Substitutions in a minibinder against a bacterial plasmid stabilization protein

Our target is a bacterial plasmid stabilization protein, with this sequence: MARHKLEISRTAERQLRKLPADDRRRVARAMVALGDEPHPPGSRKLTGYDDVFRVRVGVYRIIYSVASRTLVIIILKIGHRKDIYR

We start from this minibinder: SEADRALRRFERELAPHARTPRARRVLRAAVREFRLPAGTPGSSAALSDYFRLMLRVGLGDLREANQ

A model of the two together, with the target as the first chain:
Amino acid sequence: MARHKLEISRTAERQLRKLPADDRRRVARAMVALGDEPHPPGSRKLTGYDDVFRVRVGVYRIIYSVASRTLVIIILKIGHRKDIYR
Amino acid sequence: SEADRALRRFERELAPHARTPRARRVLRAAVREFRLPAGTPGSSAALSDYFRLMLRVGLGDLREANQ
């Protein structure tokens, strides 16, 4: 099965850079793995979007889009557990 | 090995951007982070993506450390 090319938004890049080093490596590896398996076990489609998904890595979630026609994944955001003030 | 070559290239591409003592410490940490192979990508294409991603991260960290 052909691998999807991995791209990252500026937003997600900044978010990745702010993670503690161990978490950063884990999240980065999970992003790279999406290239080989765009819909791993536990990924979920976001309601209201056709091509946007999320997957969890520890306390983080990766929001990404999949363009199957062009074989591209774009990492859009990295979210984390929200504070109760939200 | 391919991983060893990628590591040497990684350090070579980052090193010119480490212009202060603080940035040189950040460079050493970034190289150590890249070297840890647990969960290493299993194909050349995956390794290439990991390299590009970690290079972007390292360049950003060096920009901040040079300030």
């Amino acid at each position: 099965m052909a691998r999807h090319k991995l791209e990252i938004s500026r937003t997600a890049e900044r978010q990745l850079r702010k993670l503690p080093a161990d978490d950063r490596r884990r999240v980065a590896r999970a992003m790279v793995a999406l290239g080989d398996e765009p819909h791993p076990p536990g990924s979920r489609k976001l309601t209201g979007y056709d091509d946007v998904f999320r997957v969890r890595v520890g306390v983080y979630r990766i929001i990404y889009s999949v363009a199957s026609r062009t074989l591209v994944i774009i990492i859009l955001k990295i979210g984390h557990r929200k504070d109760i003030y939200r | 090995s391919e991983a060893d070559r990628a590591l040497r290239r990684f350090e070579r591409e980052l090193a010119p951007h480490a212009r202060t003592p603080r940035a040189r410490r950040v460079l050493r940490a970034a190289v150590r982070e890249f070297r840890l192979p647990a969960g290493t990508p299993g194909s050349s294409a995956a390794l290439s993506d990991y390299f590009r991603l970690m290079l972007r991260v390292g360049l950003g960290d060096l920009r901040e450390a040079n300030q």

The structures and outcomes here are computational predictions, and none has been measured.

We begin with Ala38Asp, in the binder's second helix, and the variant is inferior to the starting design by the score. Alanine has a backbone hydrogen bond to target Arg29, while aspartate finds no lasting partner. The binder shifts, and its Glu33 loses a salt bridge to target Arg24, so the cost may be spread across the interface. The starting design remains the parent, the best design so far.

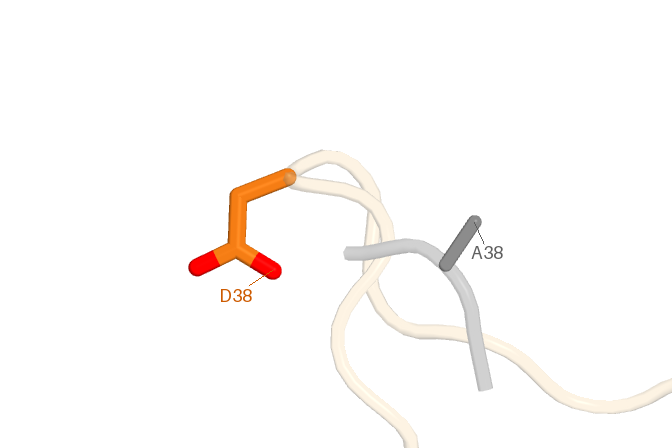
Ala38Asp, with the old binder overlaid on the new pose, shows the old side chain in gray and the new in orange; target residues, blue in other close-ups, are too distant to appear. Only one of the repeated predictions is pictured each time, with dashes for its possible hydrogen bonds; the description keeps to bonds found in a majority of the models.

Asp49Ile, in the third helix, scores as far inferior. The aspartate forms a salt bridge with target Arg3 and rests against target Leu6 and Val32. With isoleucine, the binder cannot be placed reliably, which suggests that a polar group matters here despite the hydrophobic neighbors.

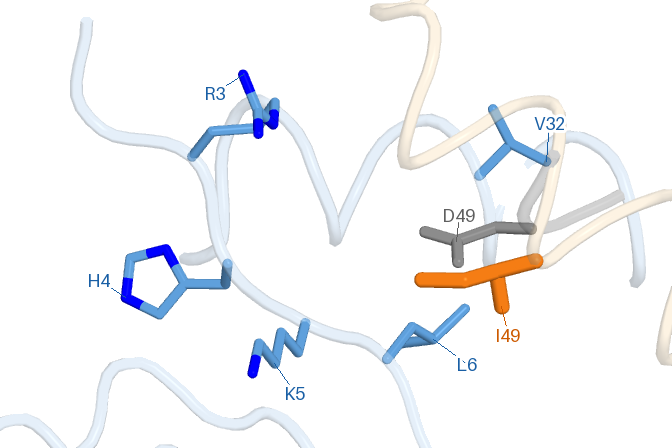
Asp49Ile is shown with target Arg3, Leu6 and Val32.

Asp49Glu gives a variant inferior to the parent. Glutamate keeps those contacts and adds a hydrogen bond to the backbone of target Leu6, while binder Arg56 comes away from target Ile8. Charge alone is apparently insufficient, and the extra length may disturb the fit.

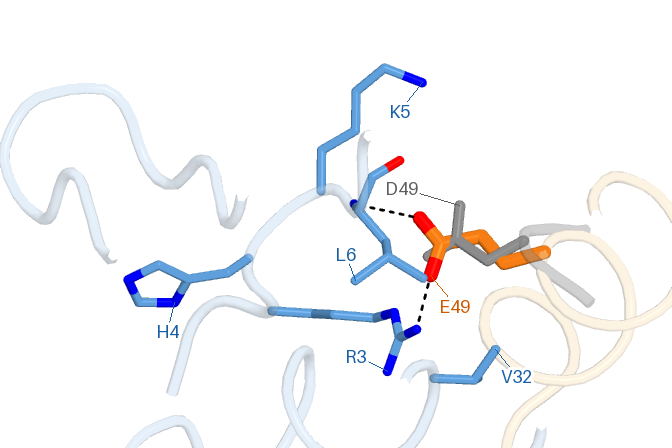
Asp49Glu is shown with target Arg3, Leu6 and Val32.

With Met54Asp, also in the third helix, the score is far inferior. Methionine only grazes target Ala28, and aspartate holds no stable contact. Elsewhere, binder Glu33 loses target Arg24, and binder Leu53 loses target Leu16. Perhaps a charge here upsets the binder's own packing.

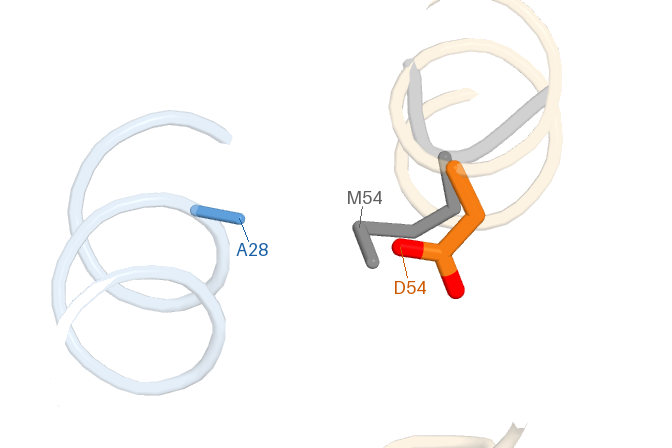
Met54Asp appears beside target Ala28.

Leu36Phe, in the second helix, scores about level with the parent, which we keep. Leucine brushes target Arg25 and Arg29, and phenylalanine brushes only Arg29, so the ring seems to have little to grip.

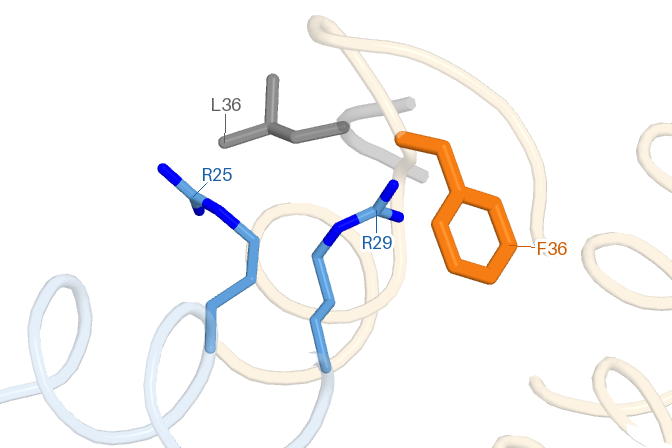
Leu36Phe appears with target Arg25 and Arg29.

Glu33Val, in the same helix, is far inferior by the score. Glutamate pairs with target Arg24 and lies against target Arg25, whereas valine touches only target Ala21. A short, branched hydrophobic residue probably serves this arginine-rich patch poorly.

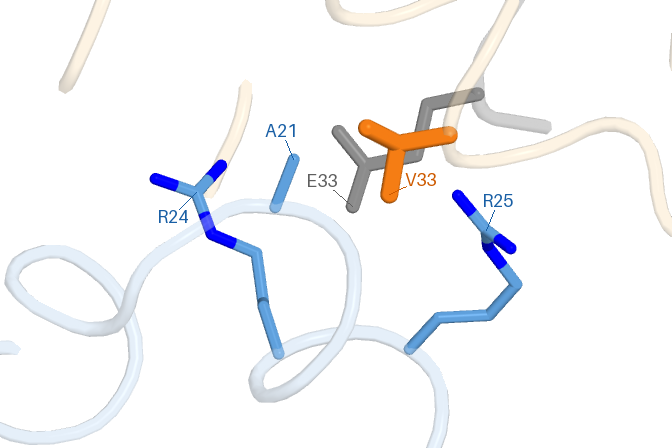
Glu33Val is drawn with target Ala21, Arg24 and Arg25.

Asp61Ser, in the third helix, is superior by the score. Salt bridges to target Arg17 and Arg24 give way to simple packing against Arg17, which hardly explains a gain. The benefit may be indirect, since binder Met54 now meets target Arg24 and binder Glu33 gains a backbone hydrogen bond to target Arg25. This variant becomes the parent.

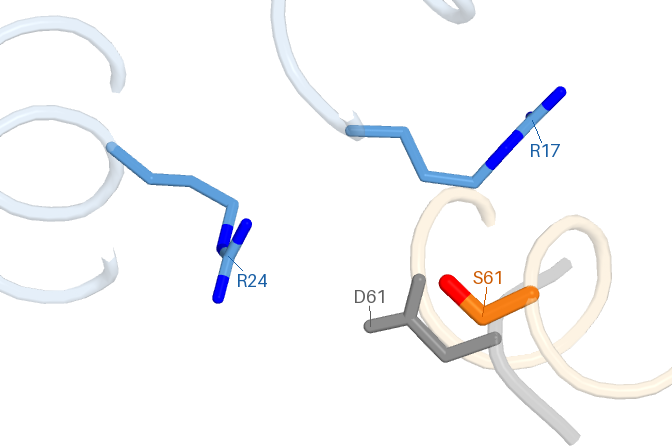
Asp61Ser is drawn with target Arg17 and Arg24.

On that background, Glu33Arg leaves the score essentially unchanged and is not carried forward. The salt bridge to target Arg24 goes, but contact with target Ala21 and the backbone hydrogen bond to target Arg25 survive. Taken with valine, this suggests that a long polar side chain matters more than its charge, although a new hydrogen bond from binder Ser43 to target Asp36 may compensate.

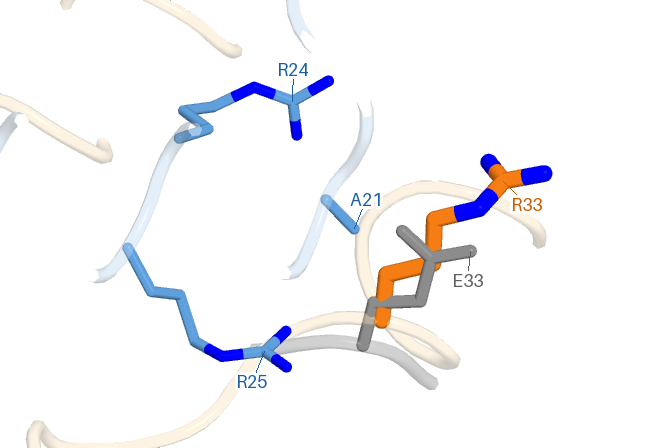
Glu33Arg is shown with target Ala21, Arg24 and Arg25.

Arg56Pro, in the third helix, yields a far inferior score. Arginine lies along target Ile8, hydrogen bonds to its backbone and forms a salt bridge with target Glu13. Proline retains only packing against that glutamate and, lacking a backbone amide hydrogen, may also distort the helix.

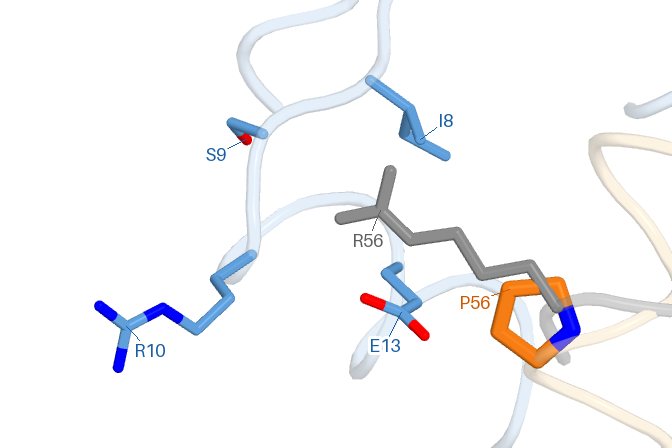
Arg56Pro is shown with target Ile8 and Glu13.

Asp49Leu is far inferior to the parent. It removes the carboxylate that pairs with target Arg3, and no dependable binding arrangement emerges. Leucine suits helices well, so the lost polarity is a likelier cause than helix strain.

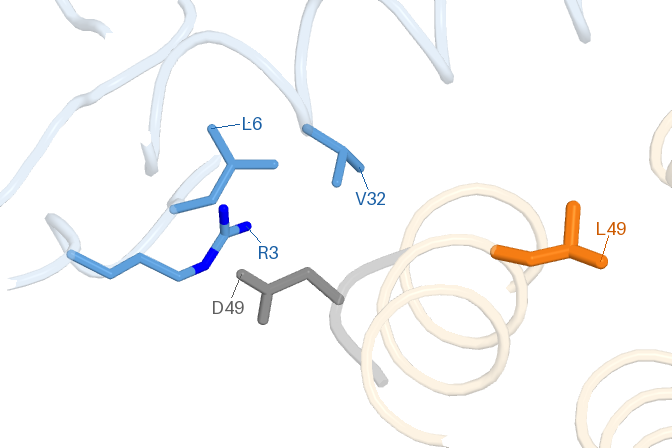
Asp49Leu, overlaid on the parent's pose, appears with target Arg3, Leu6 and Val32.

For Arg56His, the score is inferior. Histidine only skims target Ile8 and Glu13, making neither the backbone hydrogen bond nor the salt bridge. It is shorter than arginine and mostly uncharged, which plausibly accounts for both losses.

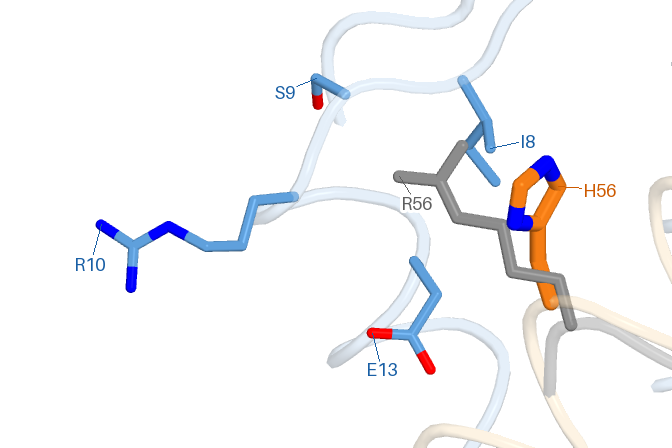
Arg56His appears with target Ile8 and Glu13.

Arg56Tyr also scores as inferior. The ring preserves packing against target Ile8 but replaces neither of arginine's polar interactions. Bulk alone seems not to be enough at this position.

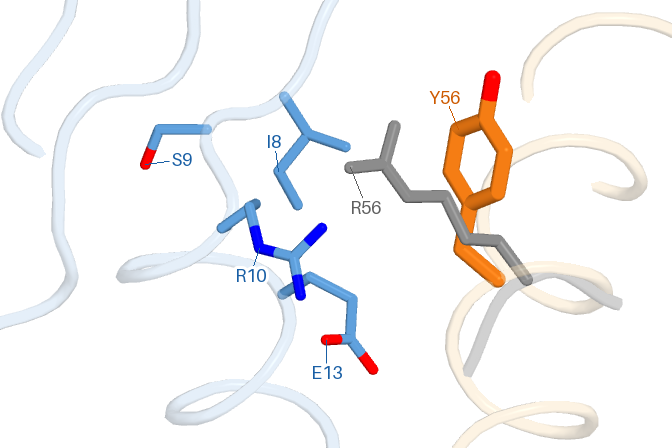
Arg56Tyr is drawn with target Ile8 and Glu13.

Asp49Asn roughly ties with the parent, so aspartate stays. Asparagine gives up the salt bridge to target Arg3 and instead hydrogen bonds to the backbone of target His4 and Leu6. We can infer that the charge is dispensable when a polar group of similar size finds other partners.

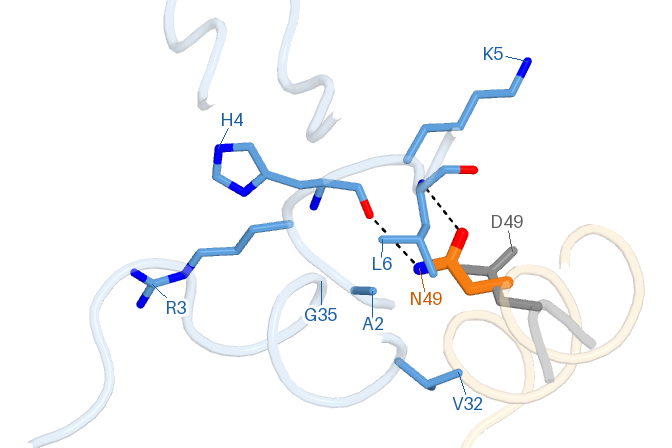
Asp49Asn is drawn with target Arg3, His4, Leu6 and Val32.

Pro37Ile, in the second helix, makes little difference to the score and is set aside. Both residues lean on target Arg29, so the larger side chain gains no new partner.

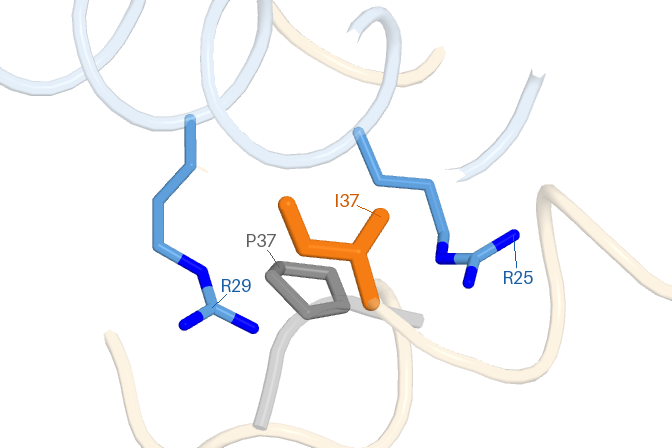
Pro37Ile is shown with target Arg25 and Arg29.

The Asp49Val variant is far inferior by the score. Valine cannot reproduce the salt bridge to target Arg3, and the binder's placement becomes uncertain. It is close to aspartate in size, so compactness without hydrogen bonding appears inadequate.

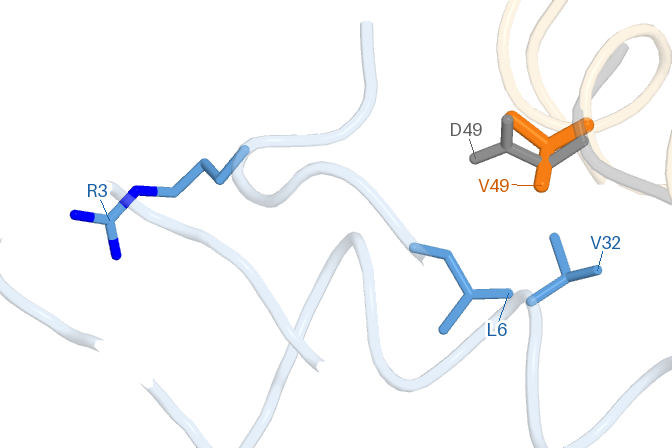
Asp49Val, overlaid on the parent's pose, is shown with target Arg3, Leu6 and Val32.

Asp49Trp likewise comes out far inferior. Tryptophan spreads over target Leu6, Glu7, Ile8 and Met31 and hydrogen bonds to the Leu6 backbone. However, the bridge to target Arg3 disappears, and binder Ala38 and Tyr50 lose contacts with target Arg29. The large ring may gain its contacts at its neighbors' expense.

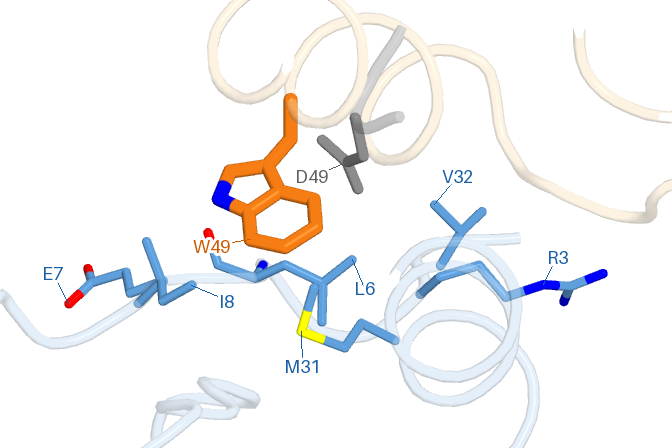
Asp49Trp appears with target Arg3, Leu6, Glu7, Ile8 and Met31.

With Pro37Leu, the score is superior. Where proline meets only target Arg29, leucine also reaches target Arg25 and Ala28. Nearby, binder Glu33 gains a salt bridge to target Arg25, and binder Leu36 takes over from Ala38 in making a backbone hydrogen bond to target Arg29. Because isoleucine brings no gain, leucine's shape probably matters more than the removal of proline. This variant is now the parent.

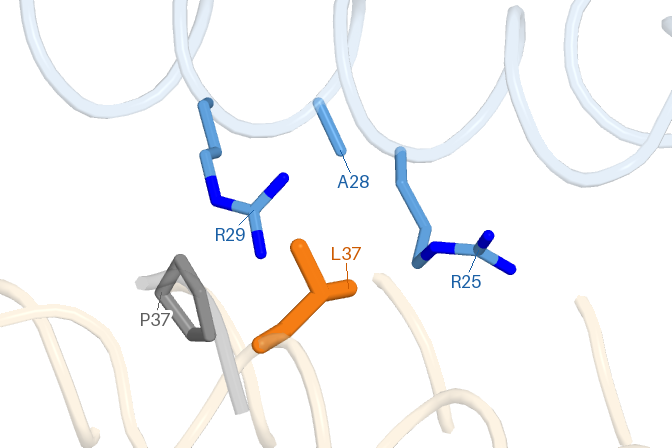
Pro37Leu appears with target Arg25, Ala28 and Arg29.

Tyr50Glu, in the third helix, is inferior to this parent by the score. Tyrosine covers target Arg29 and Val32, while glutamate keeps only Val32, and binder Leu37 slips off target Ala28. Even beside an arginine, a broad ring seems more useful here than a negative charge.

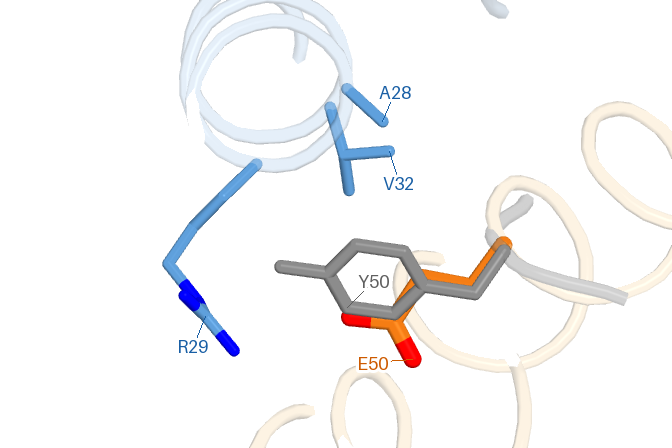
Tyr50Glu is drawn with target Ala28, Arg29 and Val32.

Gly60Asp, further along that helix, produces an inferior score. Glycine scarcely reaches target Arg17. Aspartate does pack against it but also approaches target Glu13, and repulsion between the two acids may outweigh the added contact.

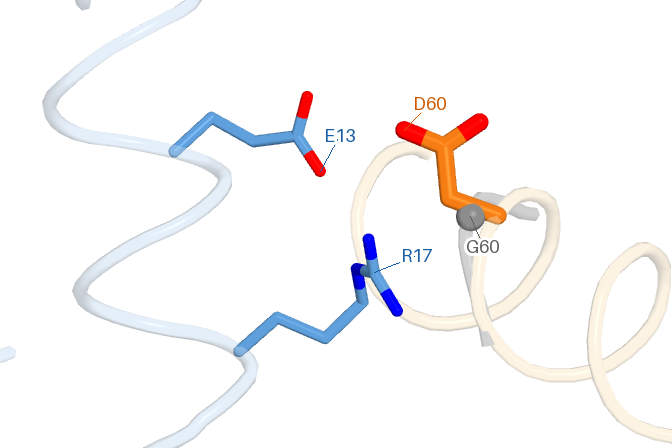
Gly60Asp is drawn with target Glu13 and Arg17.

The best design overall carries Asp61Ser and Pro37Leu. It is far superior to the start by the score, and its interface is predicted with confidence. Here is its sequence: SEADRALRRFERELAPHARTPRARRVLRAAVREFRLLAGTPGSSAALSDYFRLMLRVGLGSLREANQ

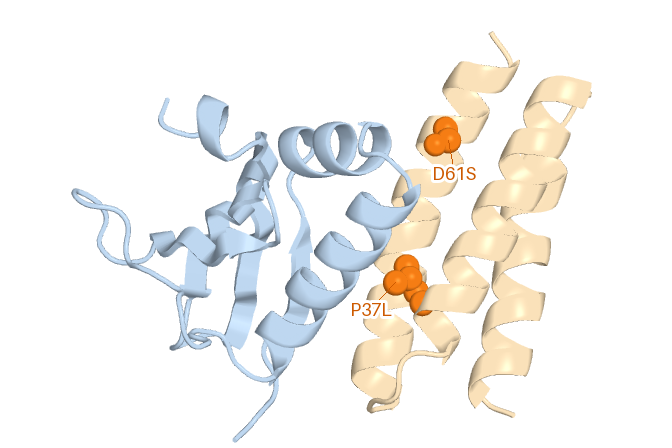
The final complex has the target in pale blue and the binder in pale orange, with binder Leu37 and Ser61 as orange spheres.

So what does this target want? The predictions favor a helix with a hydrophobic center and polar anchors on either side. Binder Leu53 sits against target Ile8, Leu16, Ala28 and Met31, and binder Val57 against target Leu16 and Arg17, though neither position is varied here. Binder position 49 favors a short polar residue, aspartate or asparagine, near target Arg3 and Leu6. Position 56 favors arginine, which reaches both the backbone of target Ile8 and the charge of target Glu13.

Against the target's stretch from Arg24 to Val32, the predictions favor leucine at binder position 37, tyrosine over glutamate at 50, and a long polar side chain at 33. They disfavor hydrophobic or longer residues at 49, proline or aromatic rings at 56, valine at 33, and aspartate at 38, 54 or 60. Serine is also preferred to aspartate at 61, so even on this arginine-rich surface, predicted binding seems to depend more on how each side chain fits than on how much negative charge the binder offers.